Reviewing a nanobody against an acyl carrier protein, mutation by mutation

The target is an acyl carrier protein from Acidimicrobiia, or possibly one domain of it. Proteins of this family carry growing acyl chains during fatty acid synthesis. The binder is a nanobody of 118 residues, and both chains are numbered sequentially from their first residue, not by an antibody scheme. Every structure and every binding outcome described here comes from a structure prediction model; none has been measured.

Target sequence: MKTLTNEAANAIVVEAICAVAPDTANELAGIGLDQDVFQALELDSMDHVNVITRIWEETGIEIAERDYGRLRTLDSLTTFLISAMGSGSERPKSV

Starting binder sequence: EVQLVESGGGLVQPGGSLRLSCTASGMSPGKTIMGWYRQAPGNQRELAATILKKSFPGYADSVKGRFTISRDKNTVYLQMNSLKPEDTAVYYCHLFQFLRGGGADEYWGQGTQVTVSS

Predicted structure:
Amino acid sequence: MKTLTNEAANAIVVEAICAVAPDTANELAGIGLDQDVFQALELDSMDHVNVITRIWEETGIEIAERDYGRLRTLDSLTTFLISAMGSGSERPKSV
Amino acid sequence: EVQLVESGGGLVQPGGSLRLSCTASGMSPGKTIMGWYRQAPGNQRELAATILKKSFPGYADSVKGRFTISRDKNTVYLQMNSLKPEDTAVYYCHLFQFLRGGGADEYWGQGTQVTVSS
Repeated sequence: MKTLTNEAANAIVVEAICAVAPDTANELAGIGLDQDVFQALELDSMDHVNVITRIWEETGIEIAERDYGRLRTLDSLTTFLISAMGSGSERPKSV
Repeated sequence: EVQLVESGGGLVQPGGSLRLSCTASGMSPGKTIMGWYRQAPGNQRELAATILKKSFPGYADSVKGRFTISRDKNTVYLQMNSLKPEDTAVYYCHLFQFLRGGGADEYWGQGTQVTVSS
């Protein structure tokens, strides 16, 4: 089973946000993992789409539009990536 | 074939420093994440540090502030400062290779022993 760690998945998400909105990098470190990161950084819906597109470009992981609304925190994006990378080989959850 | 060549382990006193290096070769086209895992006797292998590109590191809580990961192309380094006996482990270079068309592969080095003892 391939395992993307929380730390690696978080690095992917942070890189994508910084690539889309480089002037937010210093603020990003202070944002809670369960806080809406797009609202906190004053990023609009186009920025959100651009972050998701960047993640796809870097990883090949596609996020369906139906999931955009629930993928607005560092924690939710990180968890999604870990699950998406693991589900290709085995169960995404053990329980 | 993908190869990971590690170096830099050894024996050091508590409070000392070591620097590990690892060079990857033979990768497919695509993005990679590199890092270091460690395994002490009787324990599971655990992440110590990981890095995407040059600027996006991640650290296990147990090493934050003491270890610094850095990367130049396909070579990754781990600077380990303020070493403690509990850092004693075999350290494995790790490569996570995203595949063109989806999915990923993982590769591991042979491991290098780090021993922190008086």

The site on the target is mostly helical, with neighboring loops. It offers a greasy strip, including Ala8, Ala11, Ile12, Val14 and Met85, edged by the acidic residues Glu7, Glu15 and Glu58. In the starting model, the binder's CDR2 lies along this strip: Leu52 meets the target's Ala11, Ile12 and Glu15, while Phe56 meets Val14, Glu15 and Cys18. Ile33 in CDR1 rests on Ala8 and Ile12, and framework Leu47 touches Thr5 and Glu7. In CDR3, Phe96 and Phe98 supply aromatic contacts, and Glu106 reaches Lys2 and the backbone of Thr3.

The first mutation is phenylalanine 98 to tryptophan, in CDR3. In the parent sequence, Phe98 sits against the target's Ile12, Thr59 and Met85. Scored against the parent sequence, the mutant is judged far worse in predicted binding, so the parent stays. The model finds no dependable placement for Trp98. Tryptophan keeps the aromatic character but is larger, so the space here may be too tight for it.

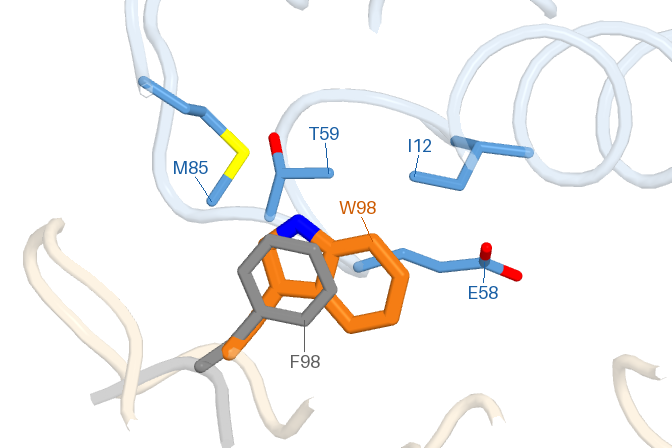
Phenylalanine 98 to tryptophan, with the old side chain in gray, the new one in orange and the target's Ile12, Glu58, Thr59 and Met85 in blue. Here and below, any dashes link polar atoms that lie close in one sampled model; the text follows the consensus of the predictions, so the two can differ.

The next mutant tries phenylalanine 98 to histidine at the same position, where the parent's Phe98 has the same three neighbors. The mutation is predicted to weaken binding severely, and the parent is kept. His98 has no reliable docked position either. Histidine is smaller and more polar than phenylalanine, which probably suits the contacts with Ile12 and Met85 poorly.

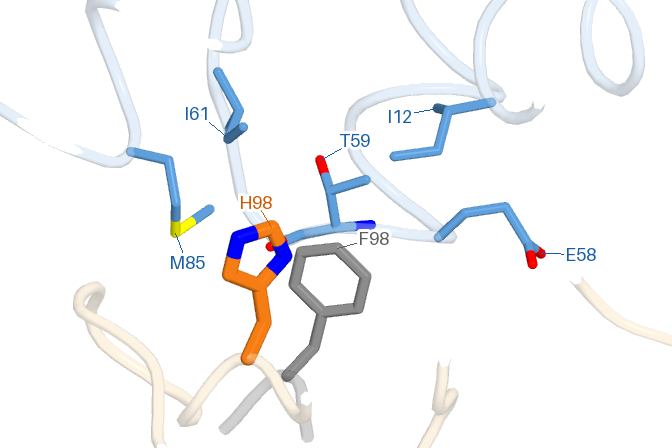
Phenylalanine 98 to histidine, laid onto the earlier design's pose, near the target's Ile12, Glu58, Thr59, Ile61 and Met85.

Attention moves to CDR2 with lysine 53 to arginine. Lys53 lies against the target's Glu15 and forms salt bridges with both Glu15 and Glu58, although the target's Arg54, a like charge, is close by. Carrying Arg53, the binder is impaired in predicted binding relative to the parent sequence, which remains in place. Arg53 is modelled with the same contacts, including both salt bridges and the nearby Arg54. The contacts therefore do not explain the loss.

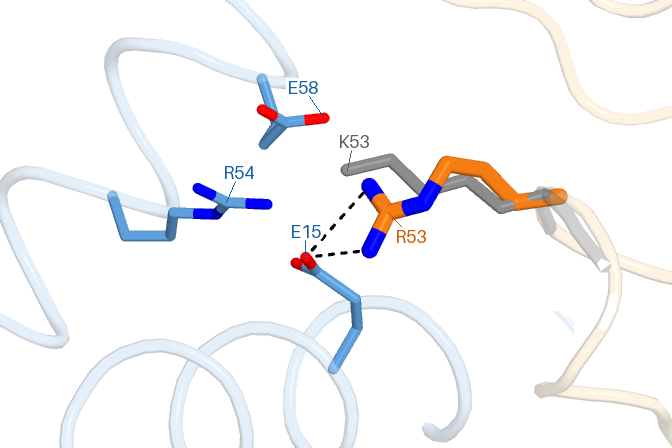
Lysine 53 to arginine, shown with the target's Glu15, Arg54 and Glu58.

In CDR3 again, the mutation is phenylalanine 96 to proline. Phe96 packs against the target's Leu4 and Met85. In this mutant, the bond with the target is modelled as far weaker than in the parent sequence, and the mutation is dropped. No trustworthy arrangement emerges for Pro96. Proline lacks the aromatic ring, so the likely cost is hydrophobic contact.

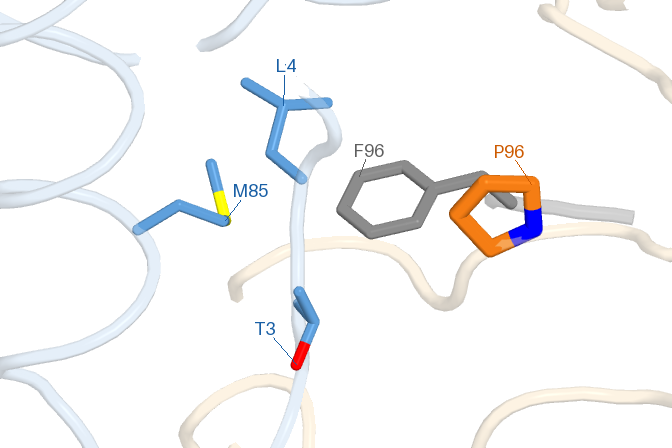
Phenylalanine 96 to proline, laid onto the earlier design's pose, beside the target's Thr3, Leu4 and Met85.

A triple mutant combines phenylalanine 98 to histidine, glycine 103 to glutamine and alanine 104 to tyrosine, all in CDR3. Phe98 has the contacts already described; Gly103 only grazes Met85, and Ala104 makes light contact with Lys2 and Met85. Once the three mutations are considered together, binding is expected to decrease greatly relative to the parent sequence, which is retained. None of the three new residues has a confidently modelled position. Histidine 98 alone already gives a large predicted loss, so the effects of Gln103 and Tyr104 cannot be read from this mutant.

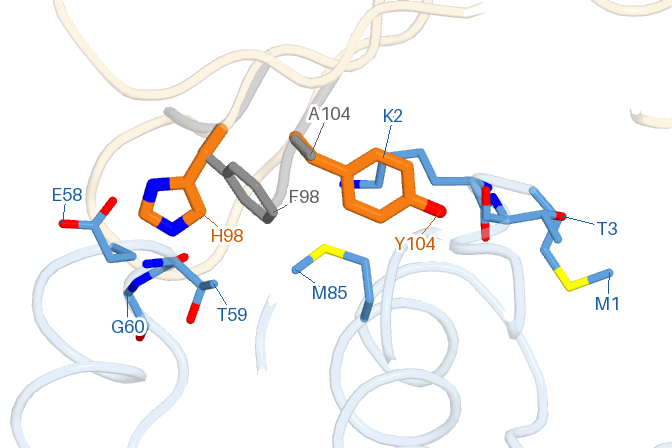
Phenylalanine 98 to histidine and alanine 104 to tyrosine, laid onto the earlier design's pose, near the target's Met1, Lys2, Thr3, Glu58, Thr59, Gly60 and Met85.

The following mutation is glycine 30 to arginine, in CDR1. Gly30 has no steady contact with the target. This one is flagged as probably tighter than the parent sequence, on the model's prediction, and the mutant becomes the new parent. Arg30 makes no steady contact either, and the neighboring Lys31 loses its packing against Glu58. The contacts do not account for the gain; a general attraction between the added positive charge and the acidic site is one possibility.

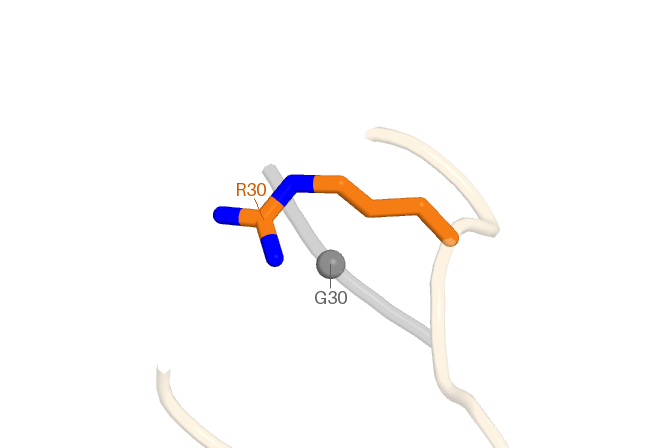
Glycine 30 to arginine, with the old binder laid onto the new pose and no target residue close enough to be drawn.

Another triple mutant, built on the Arg30 parent, has isoleucine 33 to aspartate, phenylalanine 98 to leucine and alanine 104 to arginine. Ile33 rests on the target's Ala8 and Ile12, Phe98 on Ile12, Thr59 and Met85, while Ala104 lightly touches Lys2 and Met85. Scored against the parent sequence, the mutant's predicted binding is judged far worse, and all three mutations are set aside. The model is unsure where any of the new side chains belongs. A charged aspartate is a poor match for Ala8 and Ile12, but the combination does not show how much each mutation contributes.

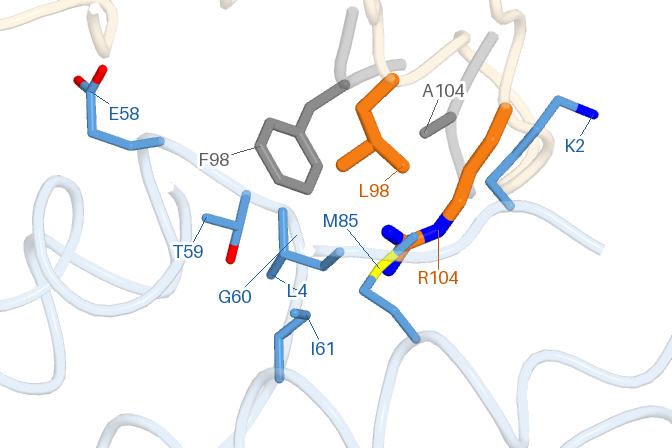
Phenylalanine 98 to leucine and alanine 104 to arginine, laid onto the earlier design's pose, near the target's Lys2, Leu4, Glu58, Thr59, Gly60, Ile61 and Met85.

Aspartate 105 to glutamate is a small mutation in CDR3: the charge stays and the side chain grows longer. Asp105 only brushes the target's Lys2. The mutation is predicted to weaken binding, and the parent sequence keeps aspartate. Glu105 brushes Lys2 in the same way, while Phe98 gains a contact with Leu4. Nothing in these contacts explains the loss.

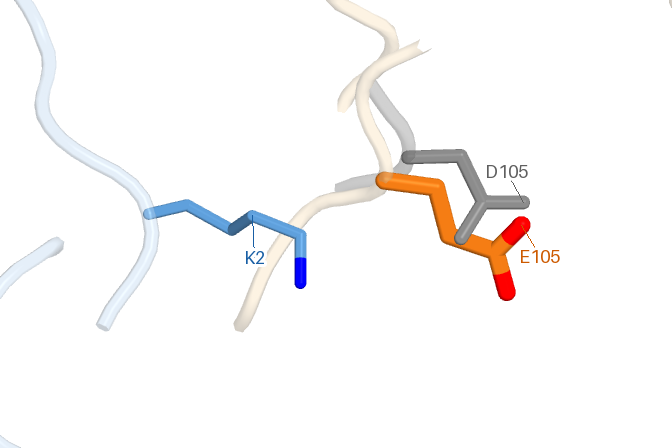
Aspartate 105 to glutamate, shown with the target's Lys2.

The next mutant joins glycine 58 to lysine in CDR2 with phenylalanine 96 to lysine and glutamate 106 to aspartate in CDR3. In the current parent, Gly58 skims the target's Glu7, Phe96 packs against Leu4 and Glu106 lies against Lys2. Carrying all three, the binder is severely impaired in predicted binding relative to the parent sequence, which stands. The modelled positions of the new residues are not dependable. Lysine at 96 replaces a greasy ring with a charge, a plausible contributor, but the three effects cannot be separated.

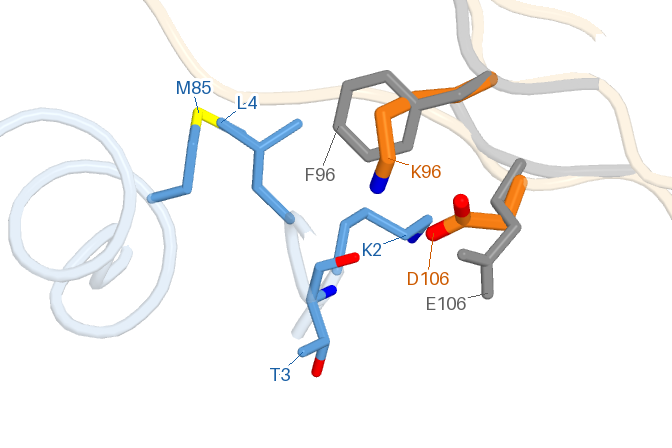
Phenylalanine 96 to lysine and glutamate 106 to aspartate, laid onto the earlier design's pose, near the target's Lys2, Thr3, Leu4 and Met85.

Phenylalanine 56 to arginine then tests the far end of CDR2. Phe56 packs against the target's Val14, Glu15 and Cys18. In this mutant, the bond with the target is modelled as much weaker than in the parent sequence, and Phe56 is restored. Arg56 has no settled place in the model. Glu15 might have welcomed a positive charge, but that apparently does not make up for losing an aromatic, hydrophobic side chain beside Val14 and Cys18.

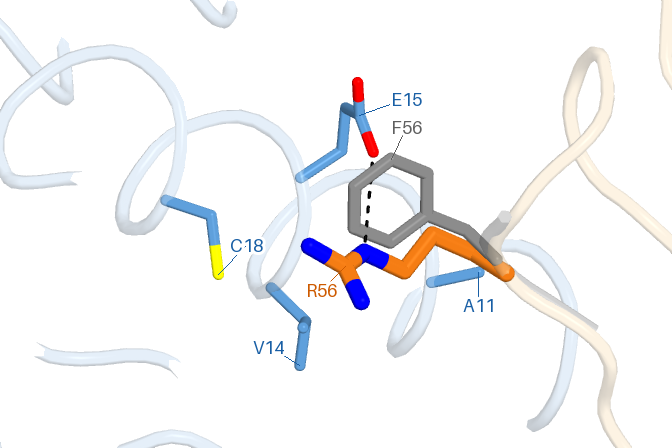
Phenylalanine 56 to arginine, shown with the target's Ala11, Val14, Glu15 and Cys18.

A further triple mutant carries threonine 50 to arginine in CDR2, with phenylalanine 96 to tyrosine and alanine 104 to lysine in CDR3. Thr50 packs against the target's Glu7 and Ala8, Phe96 against Leu4, and Ala104 makes its light contact with Lys2 and Met85. With these mutations together, binding is expected to decrease greatly relative to the parent sequence, which continues unchanged. The new side chains cannot be placed with confidence. Lys104 would bring a positive charge toward Lys2, which may be unfavorable, but the fault could lie with any of the three.

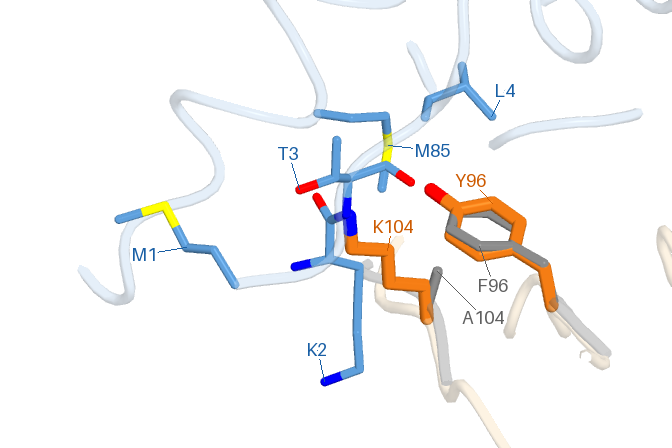
Phenylalanine 96 to tyrosine and alanine 104 to lysine, laid onto the earlier design's pose, near the target's Met1, Lys2, Thr3, Leu4 and Met85.

Glycine 58 to histidine isolates a CDR2 position seen earlier only in combination. Gly58 has just a glancing contact with the target's Glu7. The mutant is flagged as probably far looser than the parent sequence, again by prediction, and glycine stays. His58 lacks a reliable pose. The added bulk is the likeliest problem where glycine has no side chain at all.

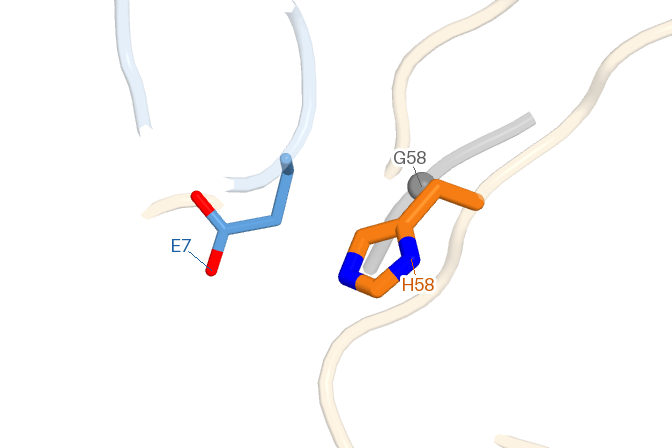
Glycine 58 to histidine, shown with the target's Glu7.

The same position is tried with glycine 58 to aspartate, replacing the same slight contact with Glu7. Scored against the parent sequence, this mutant too is judged far worse in predicted binding, and it is not carried forward. Asp58 is also left without a firm position. A negative charge near Glu7 may add repulsion to the cost of a side chain.

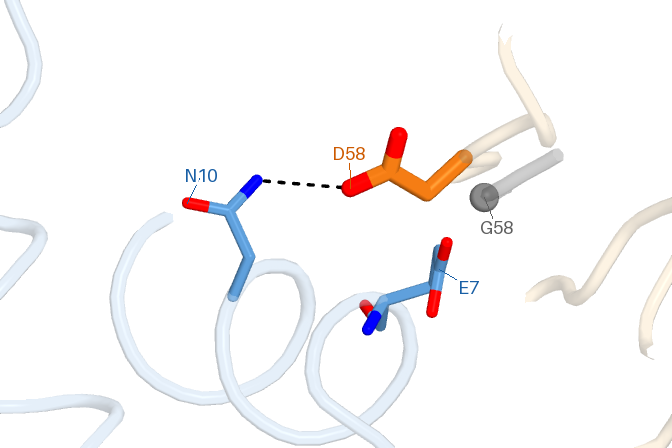
Glycine 58 to aspartate, shown with the target's Glu7 and Asn10.

Threonine 50 to phenylalanine puts a large aromatic residue in CDR2, where Thr50 packs against the target's Glu7 and Ala8. The mutation is predicted to weaken binding severely, so threonine is kept. Phe50 does find contacts, with Glu7, Ala8 and Ala11. In exchange, Ile33 loses Ala8 and Ile12, and Leu47 loses Thr5. The larger side chain probably displaces its neighbors.

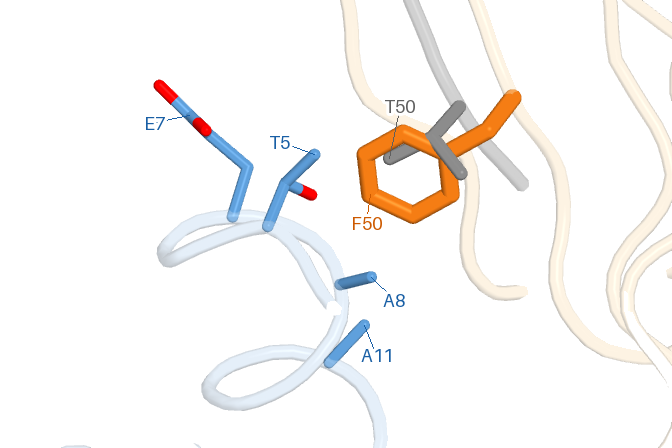
Threonine 50 to phenylalanine, shown with the target's Thr5, Glu7, Ala8 and Ala11.

The next mutant combines lysine 31 to tyrosine and threonine 32 to serine in CDR1 with glutamate 106 to aspartate in CDR3. In the parent, the side chain of Lys31 hydrogen-bonds to the backbone of the target's Glu57, Thr32 has no steady contact, and Glu106 packs against Lys2. Carrying these mutations, the binder is improved in predicted binding relative to the parent sequence, and all three are carried forward. Tyr31 now packs against Ile12, Glu58 and Thr59, and Asp106 contacts Met1 and hydrogen-bonds to its backbone. Ser32 still touches nothing steadily, Thr50 loses Ala8, and Lys53 loses its salt bridge with Glu58. Tyrosine's aromatic surface may help, but the gain belongs to the set.

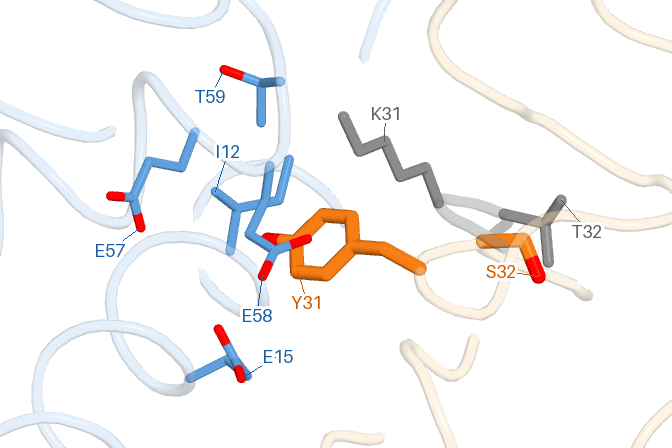
Lysine 31 to tyrosine and threonine 32 to serine, shown with the target's Ile12, Glu15, Glu57, Glu58 and Thr59.

Glutamine 97 to isoleucine changes a CDR3 residue between the two key phenylalanines. Gln97 has no steady contact with the target. In this mutant, the bond with the target is modelled as stronger than in the parent sequence, and isoleucine is adopted. Ile97 makes no steady contact either, and Asp106 loses both its packing and its hydrogen bond at Met1. The gain is not explained by the contacts; an effect on the loop itself is possible but not shown.

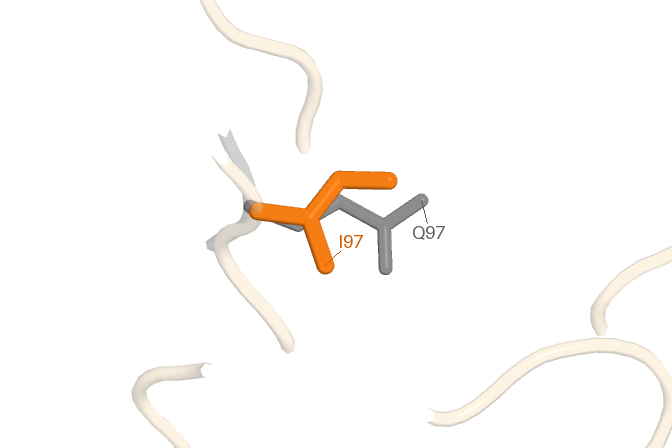
Glutamine 97 to isoleucine, with no target residue close enough to be drawn.

This last mutant is the best design overall. It differs from the starting binder by Arg30, Tyr31, Ser32, Ile97 and Asp106, and it is predicted to bind far better than the start, with a confidently modelled interface. Whether it binds in reality is unknown.

Final binder sequence: EVQLVESGGGLVQPGGSLRLSCTASGMSPRYSIMGWYRQAPGNQRELAATILKKSFPGYADSVKGRFTISRDKNTVYLQMNSLKPEDTAVYYCHLFIFLRGGGADDYWGQGTQVTVSS

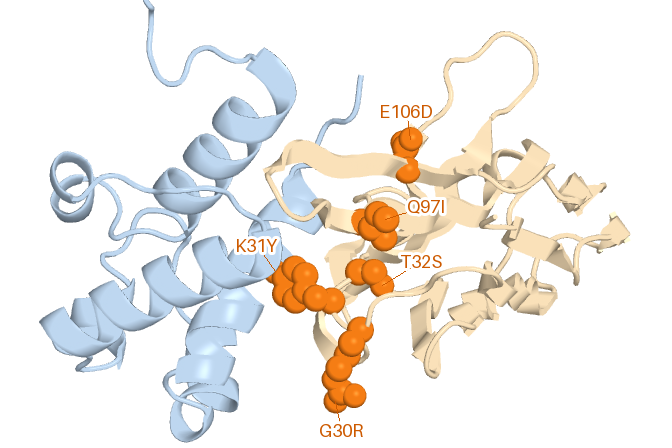
The whole final complex, with the target in pale blue, the binder in pale orange and the side chains that differ from the start as orange spheres.

For this target, the predictions favor a greasy core with charge at its edges. Phe98 is the clearest requirement: tryptophan and histidine each fail alone, and leucine fails in company. In the final model it meets Ile12, Thr59 and Met85. Phe56, against Ala11, Val14, Glu15 and Cys18, should stay aromatic and uncharged, since arginine is strongly disfavored. Phe96, now on Lys2 and Leu4, does not tolerate proline; lysine and tyrosine there fail only within combinations. Leu52, Leu47 and Ile33 also line the core, though the first two are never varied and Ile33 only once, in a mixed mutant.

Small residues matter too. Position 58 favors glycine, as histidine and aspartate both fail alone. Position 50 favors threonine over phenylalanine, while arginine there is untested by itself. At the edges, Lys53 pairs with Glu15 and is preferred to arginine, and Asp105 is preferred to glutamate and forms a salt bridge with Lys2 in the final model. Arg30 and Ile97 are each predicted to help without touching the target, so residues outside the contact surface deserve attention. Tyr31, Ser32 and Asp106 are favored as a group, with their separate shares unresolved. Larger side chains at 104 appear only in failing combinations, so that position remains open. Above all, the predictions advise against placing polar or charged groups in the core, or bulk where glycine and threonine now fit.